Scientist: The target is a bacterial polyketide cyclase, with the sequence MIPAPPRFRFHGEWLLERPRHDVHAQLVDLEHYPDWWPEVRAVASLGPDDARVLISSRLPWTLDLVLHAVSRELECLETTLSGDLDGVVRWRLEEAGEGTRLLFEQEVEVTGRLLGLASYAARPVLVWNHDRMVASAVARLRSAPWR

The starting minibinder is SKAEEMERILRQMFAAIEALSKANPGGDPLFDKVIDLLKRIVKEVAADFPDLDVKQKGNKFTAELTPAARNR

The two are predicted to dock like this:
């Protein structure tokens, strides 16, 4: 069997003590991600549904991505990724009392030859790094930014 | 602990780096670049874990908890 390209699936679930509409408002607002999500270095609008995003972590590269908003519904935010990664991210938001049950799904493939090949060997560190970046975002979602 | 989890993760990478270097005796430039990138990843990640003592000899790496971390 020929192995698939380096592909990653992630999921997560958290309980937040913020109302769903507040969590949704923060997640839907891509342009302001650098204000609160440390790993998001820069966002530039390319159009009403499109943004170029630079992501930097503790790993020795910066990911250059184009994000396209597919859904902005209160219950489900879906964004496609292209560039250094190709794939999709979904946040699902459910009311949980006065708070929010937040569900995260992401599926991506690495597009470049060098990083793709390195990804097979570095998979555990890349998973660790990704989980750290998402945990960073969730920690910031628990703490409401000034609006 | 976070350091013990990272130790386990890095040991998997160490094995991969060594295996790739043994599989590339002719020095294929792409494989050399991949090995170099993996080494950079190890070094960058290790710098964030002072409780791990990571050592390198060429393409071989080891990781151990520091004596202080082991005694906690």
């Amino acid at each position: 069997m020929i192995p698939a390209p380096p592909r990653f699936r992630f999921h997560g679930e958290w309980l937040l003590e913020r109302p769903r509409h507040d969590v949704h408002a923060q997640l839907v607002d891509l342009e302001h991600y650098p204000d609160w999500w440390p790993e998001v270095r820069a966002v530039a609008s390319l159009g009403p549904d499109d943004a170029r995003v630079l992501i930097s972590s503790r790993l020795p590269w910066t990911l250059d991505l184009v994000l396209h908003a597919v859904s902005r519904e209160l219950e489900c935010l879906e964004t496609t990724l292209s560039g250094d990664l190709d794939g999709v991210v979904r946040w699902r938001l459910e009311e949980a009392g006065e708070g929010t049950r937040l569900l995260f799904e992401q599926e991506v493939e690495v597009t470049g030859r060098l990083l793709g090949l390195a990804s097979y060997a570095a998979r555990p560190v890349l998973v660790w790094n990704h989980d750290r970046m998402v945990a960073s975002a969730v920690a910031r979602l628990r703490s409401a930014p000034w609006r | 602990s976070k350091a013990e989890e990272m130790e386990r993760i890095l040991r998997q990478m160490f094995a991969a780096i060594e295996a790739l270097s043994k599989a590339n005796p002719g020095g294929d430039p792409l494989f050399d670049k991949v090995i170099d990138l993996l080494k950079r990843i190890v070094k960058e990640v290790a710098a964030d874990f002072p409780d791990l003592d990571v050592k390198q000899k060429g393409n071989k790496f080891t990781a151990e908890l520091t004596p202080a971390a082991r005694n906690r």

Colleague: All the structures and binding effects we discuss are computed, and none is measured.

Scientist: The first round is L38V, in the binder's second helix, where the leucine rests against the target's A118, A121 and A122. What happens?

Colleague: The substitution is computed to be favorable, and this becomes the current lead. Valine keeps only A118, and the binder's D48 loses its salt bridge to the target's R132. Lost contacts don't explain a gain, though a shorter side chain may sit more easily against these alanines.

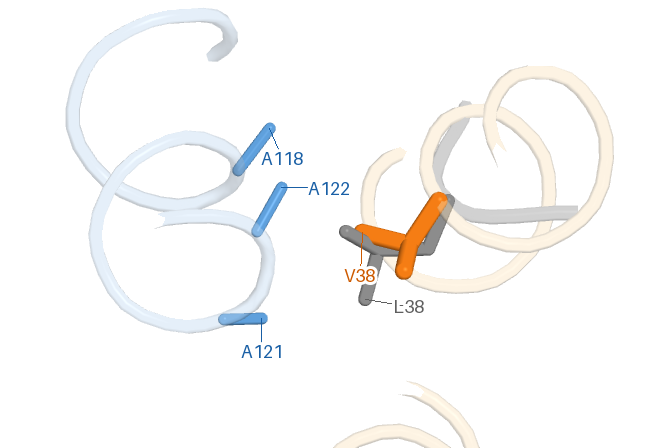
L38V beside target A118, A121 and A122, with the old side chain gray, the new one orange and target residues blue. Here and below, any dashes link polar atoms that lie close in one sampled model; some don't hold up in repeat predictions, and the text doesn't count them.

Scientist: Next is L20D/L37K/R40A/V45L. On the target, L20 grazes A121, L37 meets W61, L114 and A118, R40 lies against P60, and V45 against W128.

Colleague: That set is computed to be strongly unfavorable, with no reliable binding arrangement. Putting lysine into a hydrophobic patch is a plausible cause, but the substitutions can't be separated.

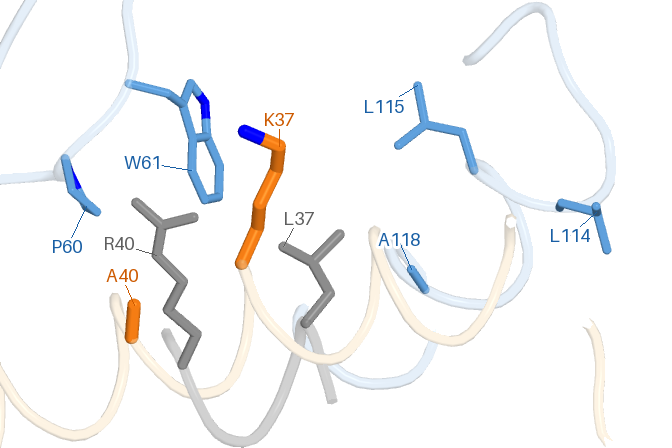
L37K and R40A with target P60, W61, L114, L115 and A118.

Scientist: What about L30F/L37E/V38L/D48E? L30 touches the target's L114 and L117, L37 its W61 patch and V38 its A118, while D48 pairs with its R58.

Colleague: Strongly unfavorable, by computation, and the binder can't be placed with confidence. Burying glutamate at 37 could be costly, and the set also undoes the valine gain at 38.

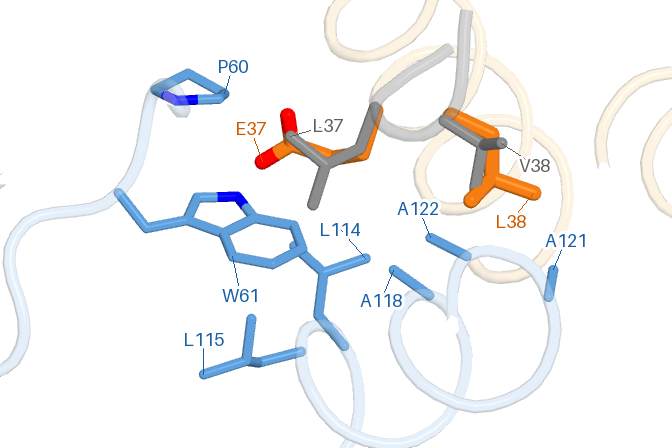
L37E and V38L near target W61, L114, A118, A121 and A122.

Scientist: And D48E alone? The aspartate, late in the second helix, forms a salt bridge with the target's R58.

Colleague: It is computed to be unfavorable. The longer glutamate keeps R58 and also reaches the target's R132, so the contacts don't account for the loss. An extra salt bridge is no guarantee of improvement.

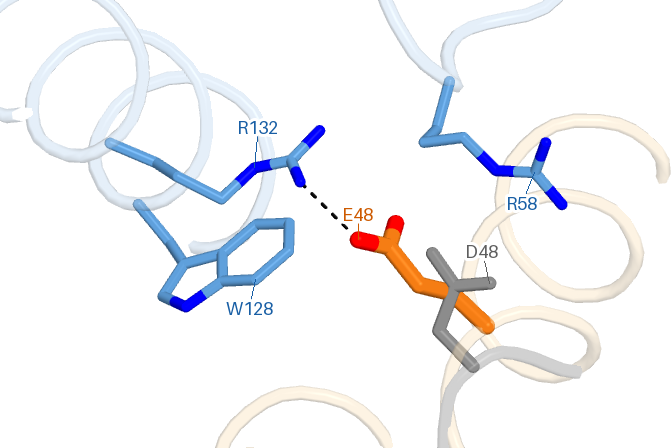
D48E with target R58, W128 and R132.

Scientist: Then R40N, replacing the arginine that lies against P60 in a target loop.

Colleague: The computed effect is unfavorable. Asparagine only brushes P60, although the binder's V38 picks up the target's A121. Arginine's long aliphatic stem probably covers the proline better.

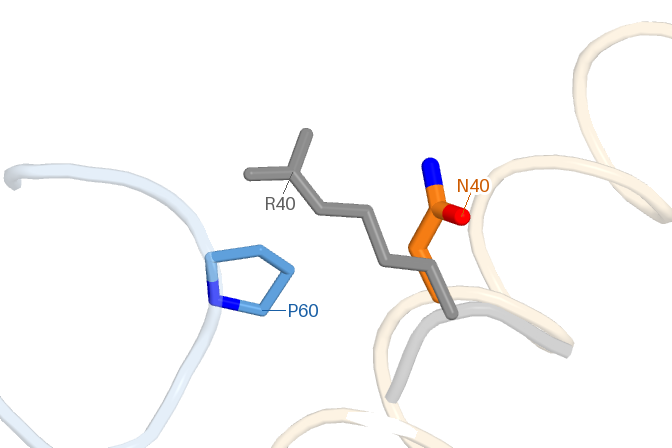
R40N beside target P60.

Scientist: How does L10R/Q12E/I41P/V45L fare? L10 skims the target's V125, Q12 touches P124, I41 nestles among P60, W61 and V125, and V45 meets W128.

Colleague: It is computed to be very unfavorable, and no convincing complex emerges. Proline within a helix breaks backbone hydrogen bonding, so I41P is a suspect, though it isn't tested alone.

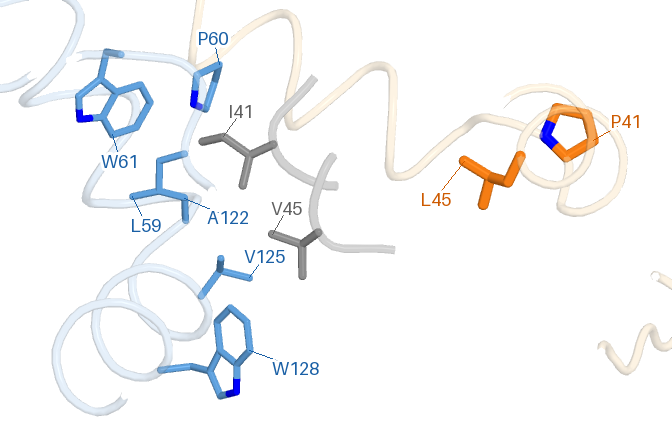
I41P and V45L overlaid on the earlier design's pose, near target P60, W61, V125 and W128.

Scientist: In the first helix, A16 touches the target's A121. What does A16S do?

Colleague: It is computed to be about neutral, so the lead stays. Serine keeps the contact and adds a hydrogen bond to the backbone of A121. That bond may only repay the cost of taking water away from the hydroxyl.

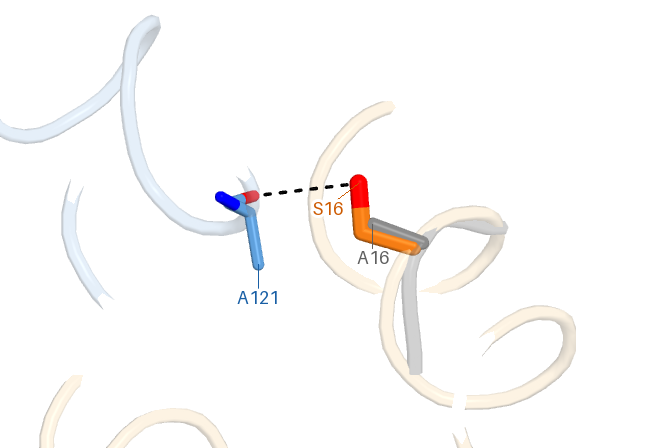
A16S beside target A121.

Scientist: Now I9F/L37K/I41L/D48W. I9 contacts the target's P124, V125 and W128, both L37 and I41 contact its W61, and D48 pairs with its R58.

Colleague: Together they are computed to be highly unfavorable, leaving the binder's placement uncertain. The set reshapes hydrophobic contacts on both helices and removes the charge facing R58, so there are several possible causes.

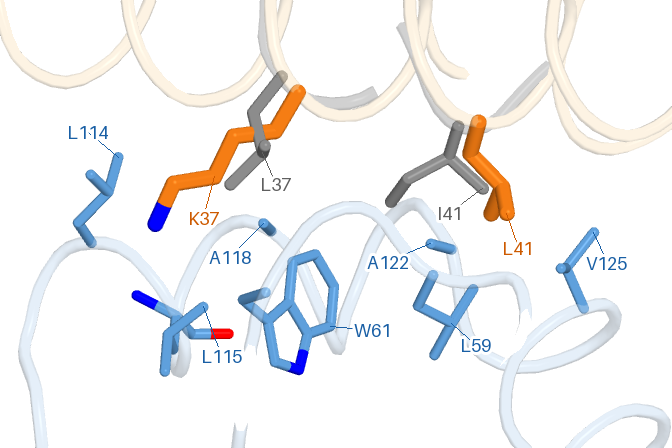
I41L and L37K overlaid on the earlier design's pose, near target L59, W61, L114, A118 and V125.

Scientist: What of L10K/M13L/L37V/D48N? L10 is at the fringe of the target's V125, M13 lies on A122 and V125, L37 on the W61 patch, and D48 by R58.

Colleague: The combination is computed to be sharply unfavorable and gives no dependable complex. Valine may be too short at 37, and asparagine can't form a salt bridge, but no single substitution can be blamed.

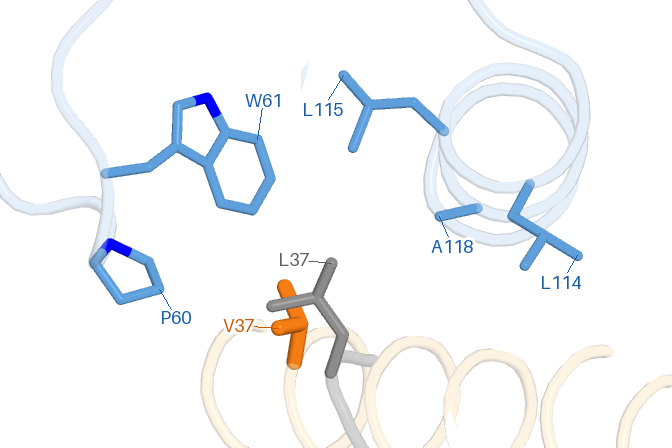
L37V with target P60, W61, L114, L115 and A118.

Scientist: The next round is M6L/I9F/R40V/F49M. M6, I9 and the loop residue F49 all touch the target's W128, I9 also meets P124 and V125, and R40 covers P60.

Colleague: Computation makes it strongly unfavorable, and the binder sits differently. L6 and M49 have no lasting hold on the target, F9 keeps only W128, and V40 just grazes the target's R58. Reshaping so much around the tryptophan probably spoils the fit.

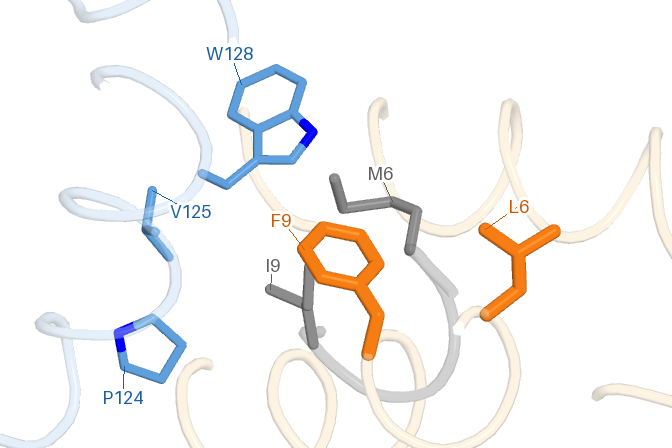
I9F and M6L with target P124, V125 and W128.

Scientist: And K33Y/I35A/L37E/A63I? K33 brushes the target's L114 and L37 fills the patch by W61, while I35 and the strand residue A63 make no persistent target contact.

Colleague: A heavily unfavorable effect is computed, with no trustworthy placement. Again a charge lands at 37 among nonpolar target residues, though the other substitutions could also disturb the binder's fold.

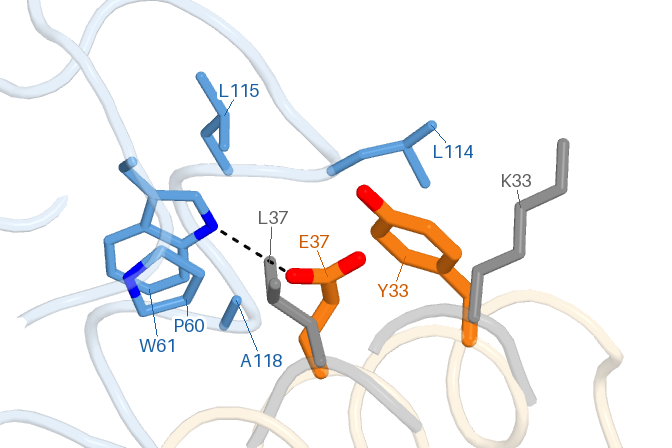
L37E and K33Y near target P60, W61, L114, L115 and A118.

Scientist: Take K33V by itself, at that second-helix lysine with only a glancing contact to the target's L114.

Colleague: This one is computed to be strongly unfavorable. Valine makes fuller contact with L114, so the contacts don't explain it. Perhaps this edge position prefers a polar side chain that suits a helix better than branched valine does.

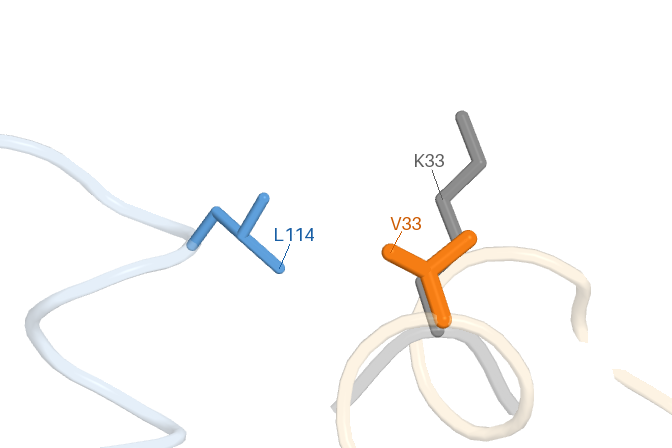
K33V beside target L114.

Scientist: What about M13L alone? The methionine, in the first helix, lies on the target's A122 and V125.

Colleague: It is computed to be favorable, and the current lead now carries M13L/L38V. Leucine keeps those contacts and adds the target's P124. A less flexible hydrophobic side chain probably fits this surface more snugly. The earlier set containing M13L hid its benefit.

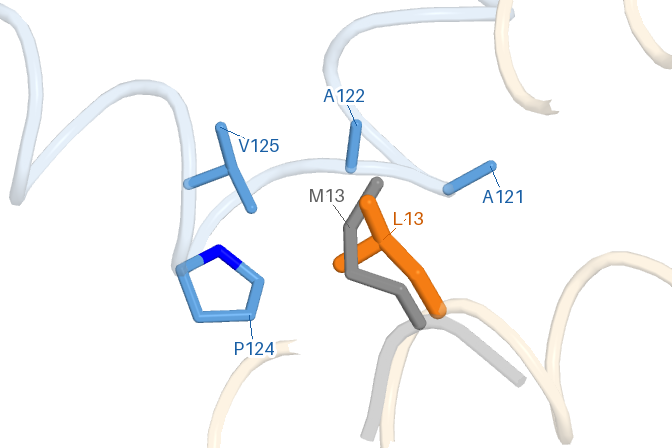
M13L with target A121, A122, P124 and V125.

Scientist: K33E reverses the charge of the lysine skimming the target's L114. Does that matter?

Colleague: The substitution is computed to be essentially neutral and isn't kept. Glutamate touches L114 just as lightly. Either charge seems acceptable here, which fits a position that mostly faces water.

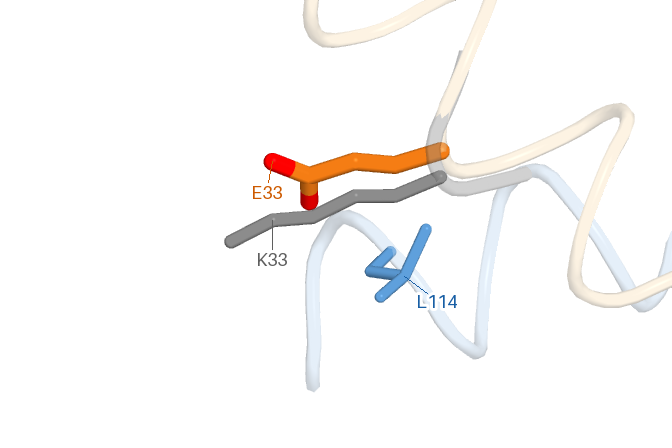
K33E beside target L114.

Scientist: Then A16H, a larger side chain in place of the alanine against the target's A121.

Colleague: It is computed to make little difference, so alanine remains. Like serine, histidine touches A121 and hydrogen bonds to its backbone. The position appears to have room to spare, with little to gain from that bond.

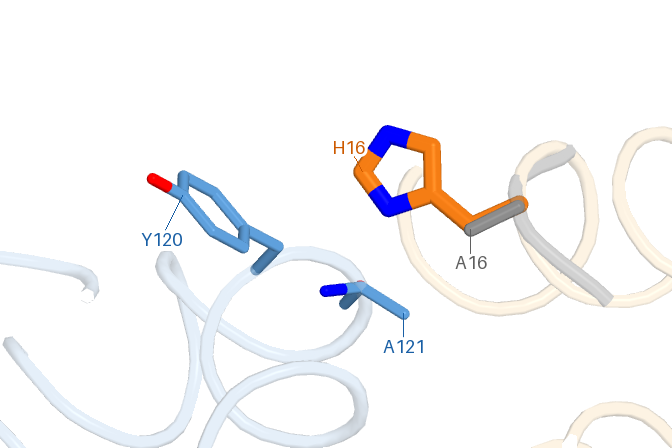
A16H with target Y120 and A121.

Scientist: How about I41Q? In the current lead, this isoleucine touches the target's L59, P60, W61 and V125.

Colleague: The result is computed to be severely unfavorable, and the complex is no longer well defined. Isoleucine links the target's loop and helix through nonpolar contacts, and a polar amide probably can't be buried there without a penalty.

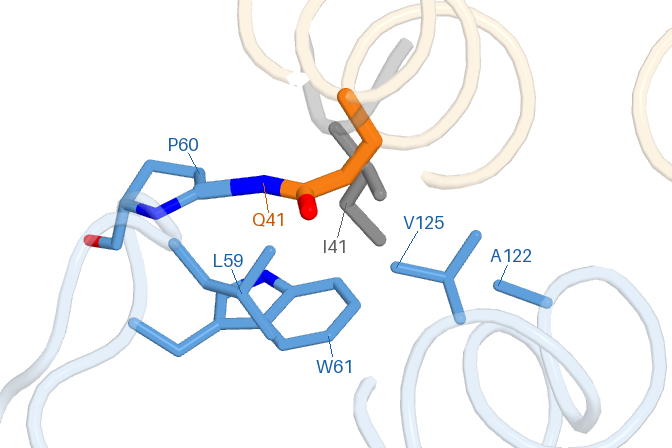
I41Q with target L59, P60, W61, A122 and V125.

Scientist: And M6Y, early in the first helix, where methionine leans on the target's W128?

Colleague: Tyrosine is computed to be strongly unfavorable, with no credible binding arrangement. Flexible methionine may mold to the tryptophan in a way a rigid ring can't. Leucine also lost this contact, though alongside other substitutions.

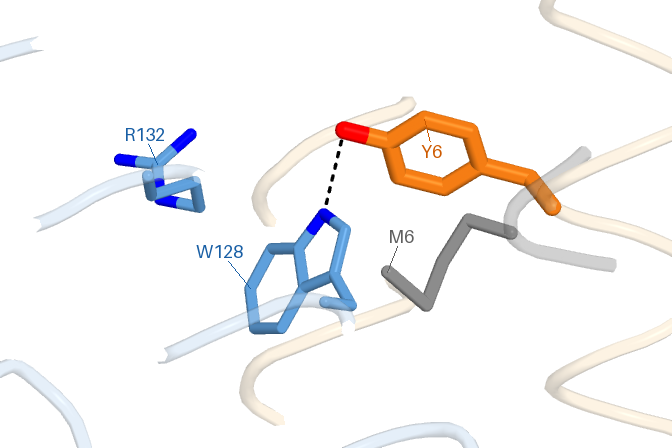
M6Y with target W128 and R132.

Scientist: Next comes Q12W/L37M/V38M/I41V. Q12 touches the target's P124, V38 its A118, and L37 and I41 flank its W61.

Colleague: That is computed to be very unfavorable, and the binder finds no clear position. All the new residues are hydrophobic, which suggests that shape matters too, but their individual effects are unknown.

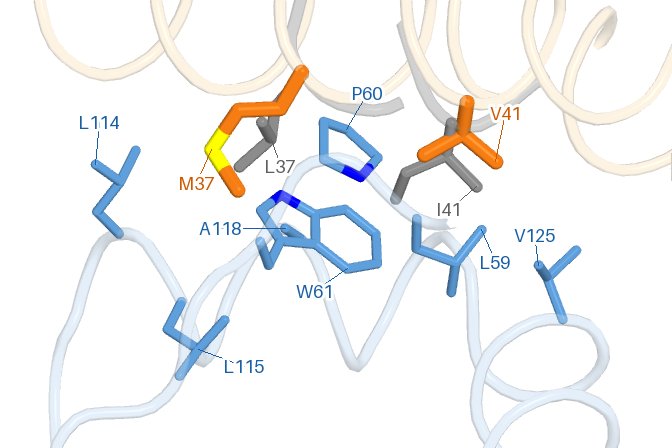
I41V and L37M near target L59, P60, W61, L114, A118 and V125.

Scientist: What happens with E7K/F31L/K33E/P67E? K33 grazes the target's L114. E7, F31 and P67, in the first, second and third helices, have no sustained target contact.

Colleague: The set is computed to be favorable and becomes the current lead. E33 still only grazes L114 and the others still make no lasting contact, so the interface doesn't explain the gain. K33E was neutral alone. An effect on the binder's fold or overall charge is possible, but no one substitution earns the credit.

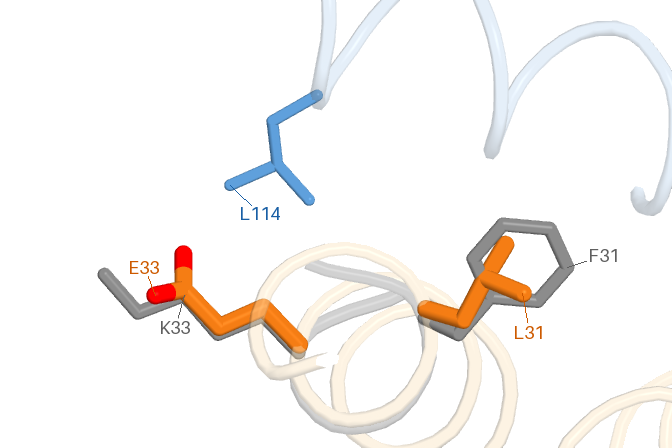
K33E and F31L with target L114.

Scientist: Which design is best overall?

Colleague: That last one, carrying E7K/M13L/F31L/K33E/L38V/P67E. It is computed to be much more favorable than the start, and its interface is predicted with confidence. Its sequence is SKAEEMKRILRQLFAAIEALSKANPGGDPLLDEVIDLVKRIVKEVAADFPDLDVKQKGNKFTAELTEAARNR

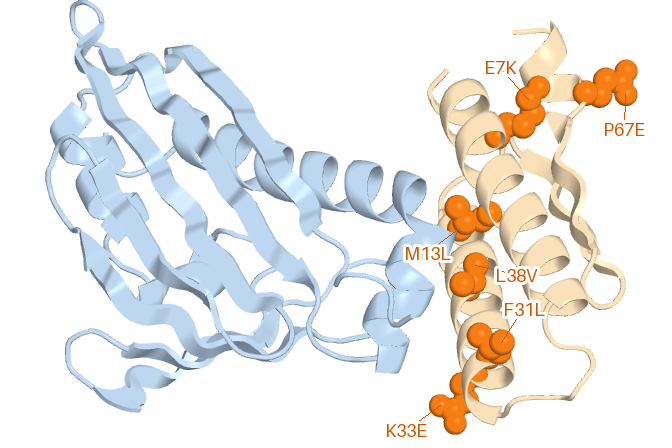
The final complex, with the target pale blue, the binder pale orange and side chains that differ from the start as orange spheres.

Scientist: So what does this target want from a binder?

Colleague: The predictions favor two helices presenting closely fitted hydrophobic side chains to the target's helical stretch from L114 to W128 and its loop from R58 to W61. The binder's M6, I9, V45 and F49 gather around the target's W128, while L30, V34 and L37 cover the region from L114 to A118. Leucine is preferred to methionine at 13, and valine to leucine at 38. Position 41 favors nonpolar isoleucine between loop and helix. Leucine looks worth keeping at 37, although it was only ever replaced in combinations.

At the edges, the predictions favor arginine over asparagine at 40, against the target's P60, and aspartate over glutamate at 48, which joins the binder's E44 in pairing with the target's R58. Position 16 accepts alanine, serine or histidine, and 33 accepts either charge. They argue against glutamine at 41, tyrosine at 6, valine at 33 and probably any charge at 37. Every round that changed several core contacts at once was computed to be strongly unfavorable, and an added hydrogen bond or salt bridge did not by itself improve predicted binding.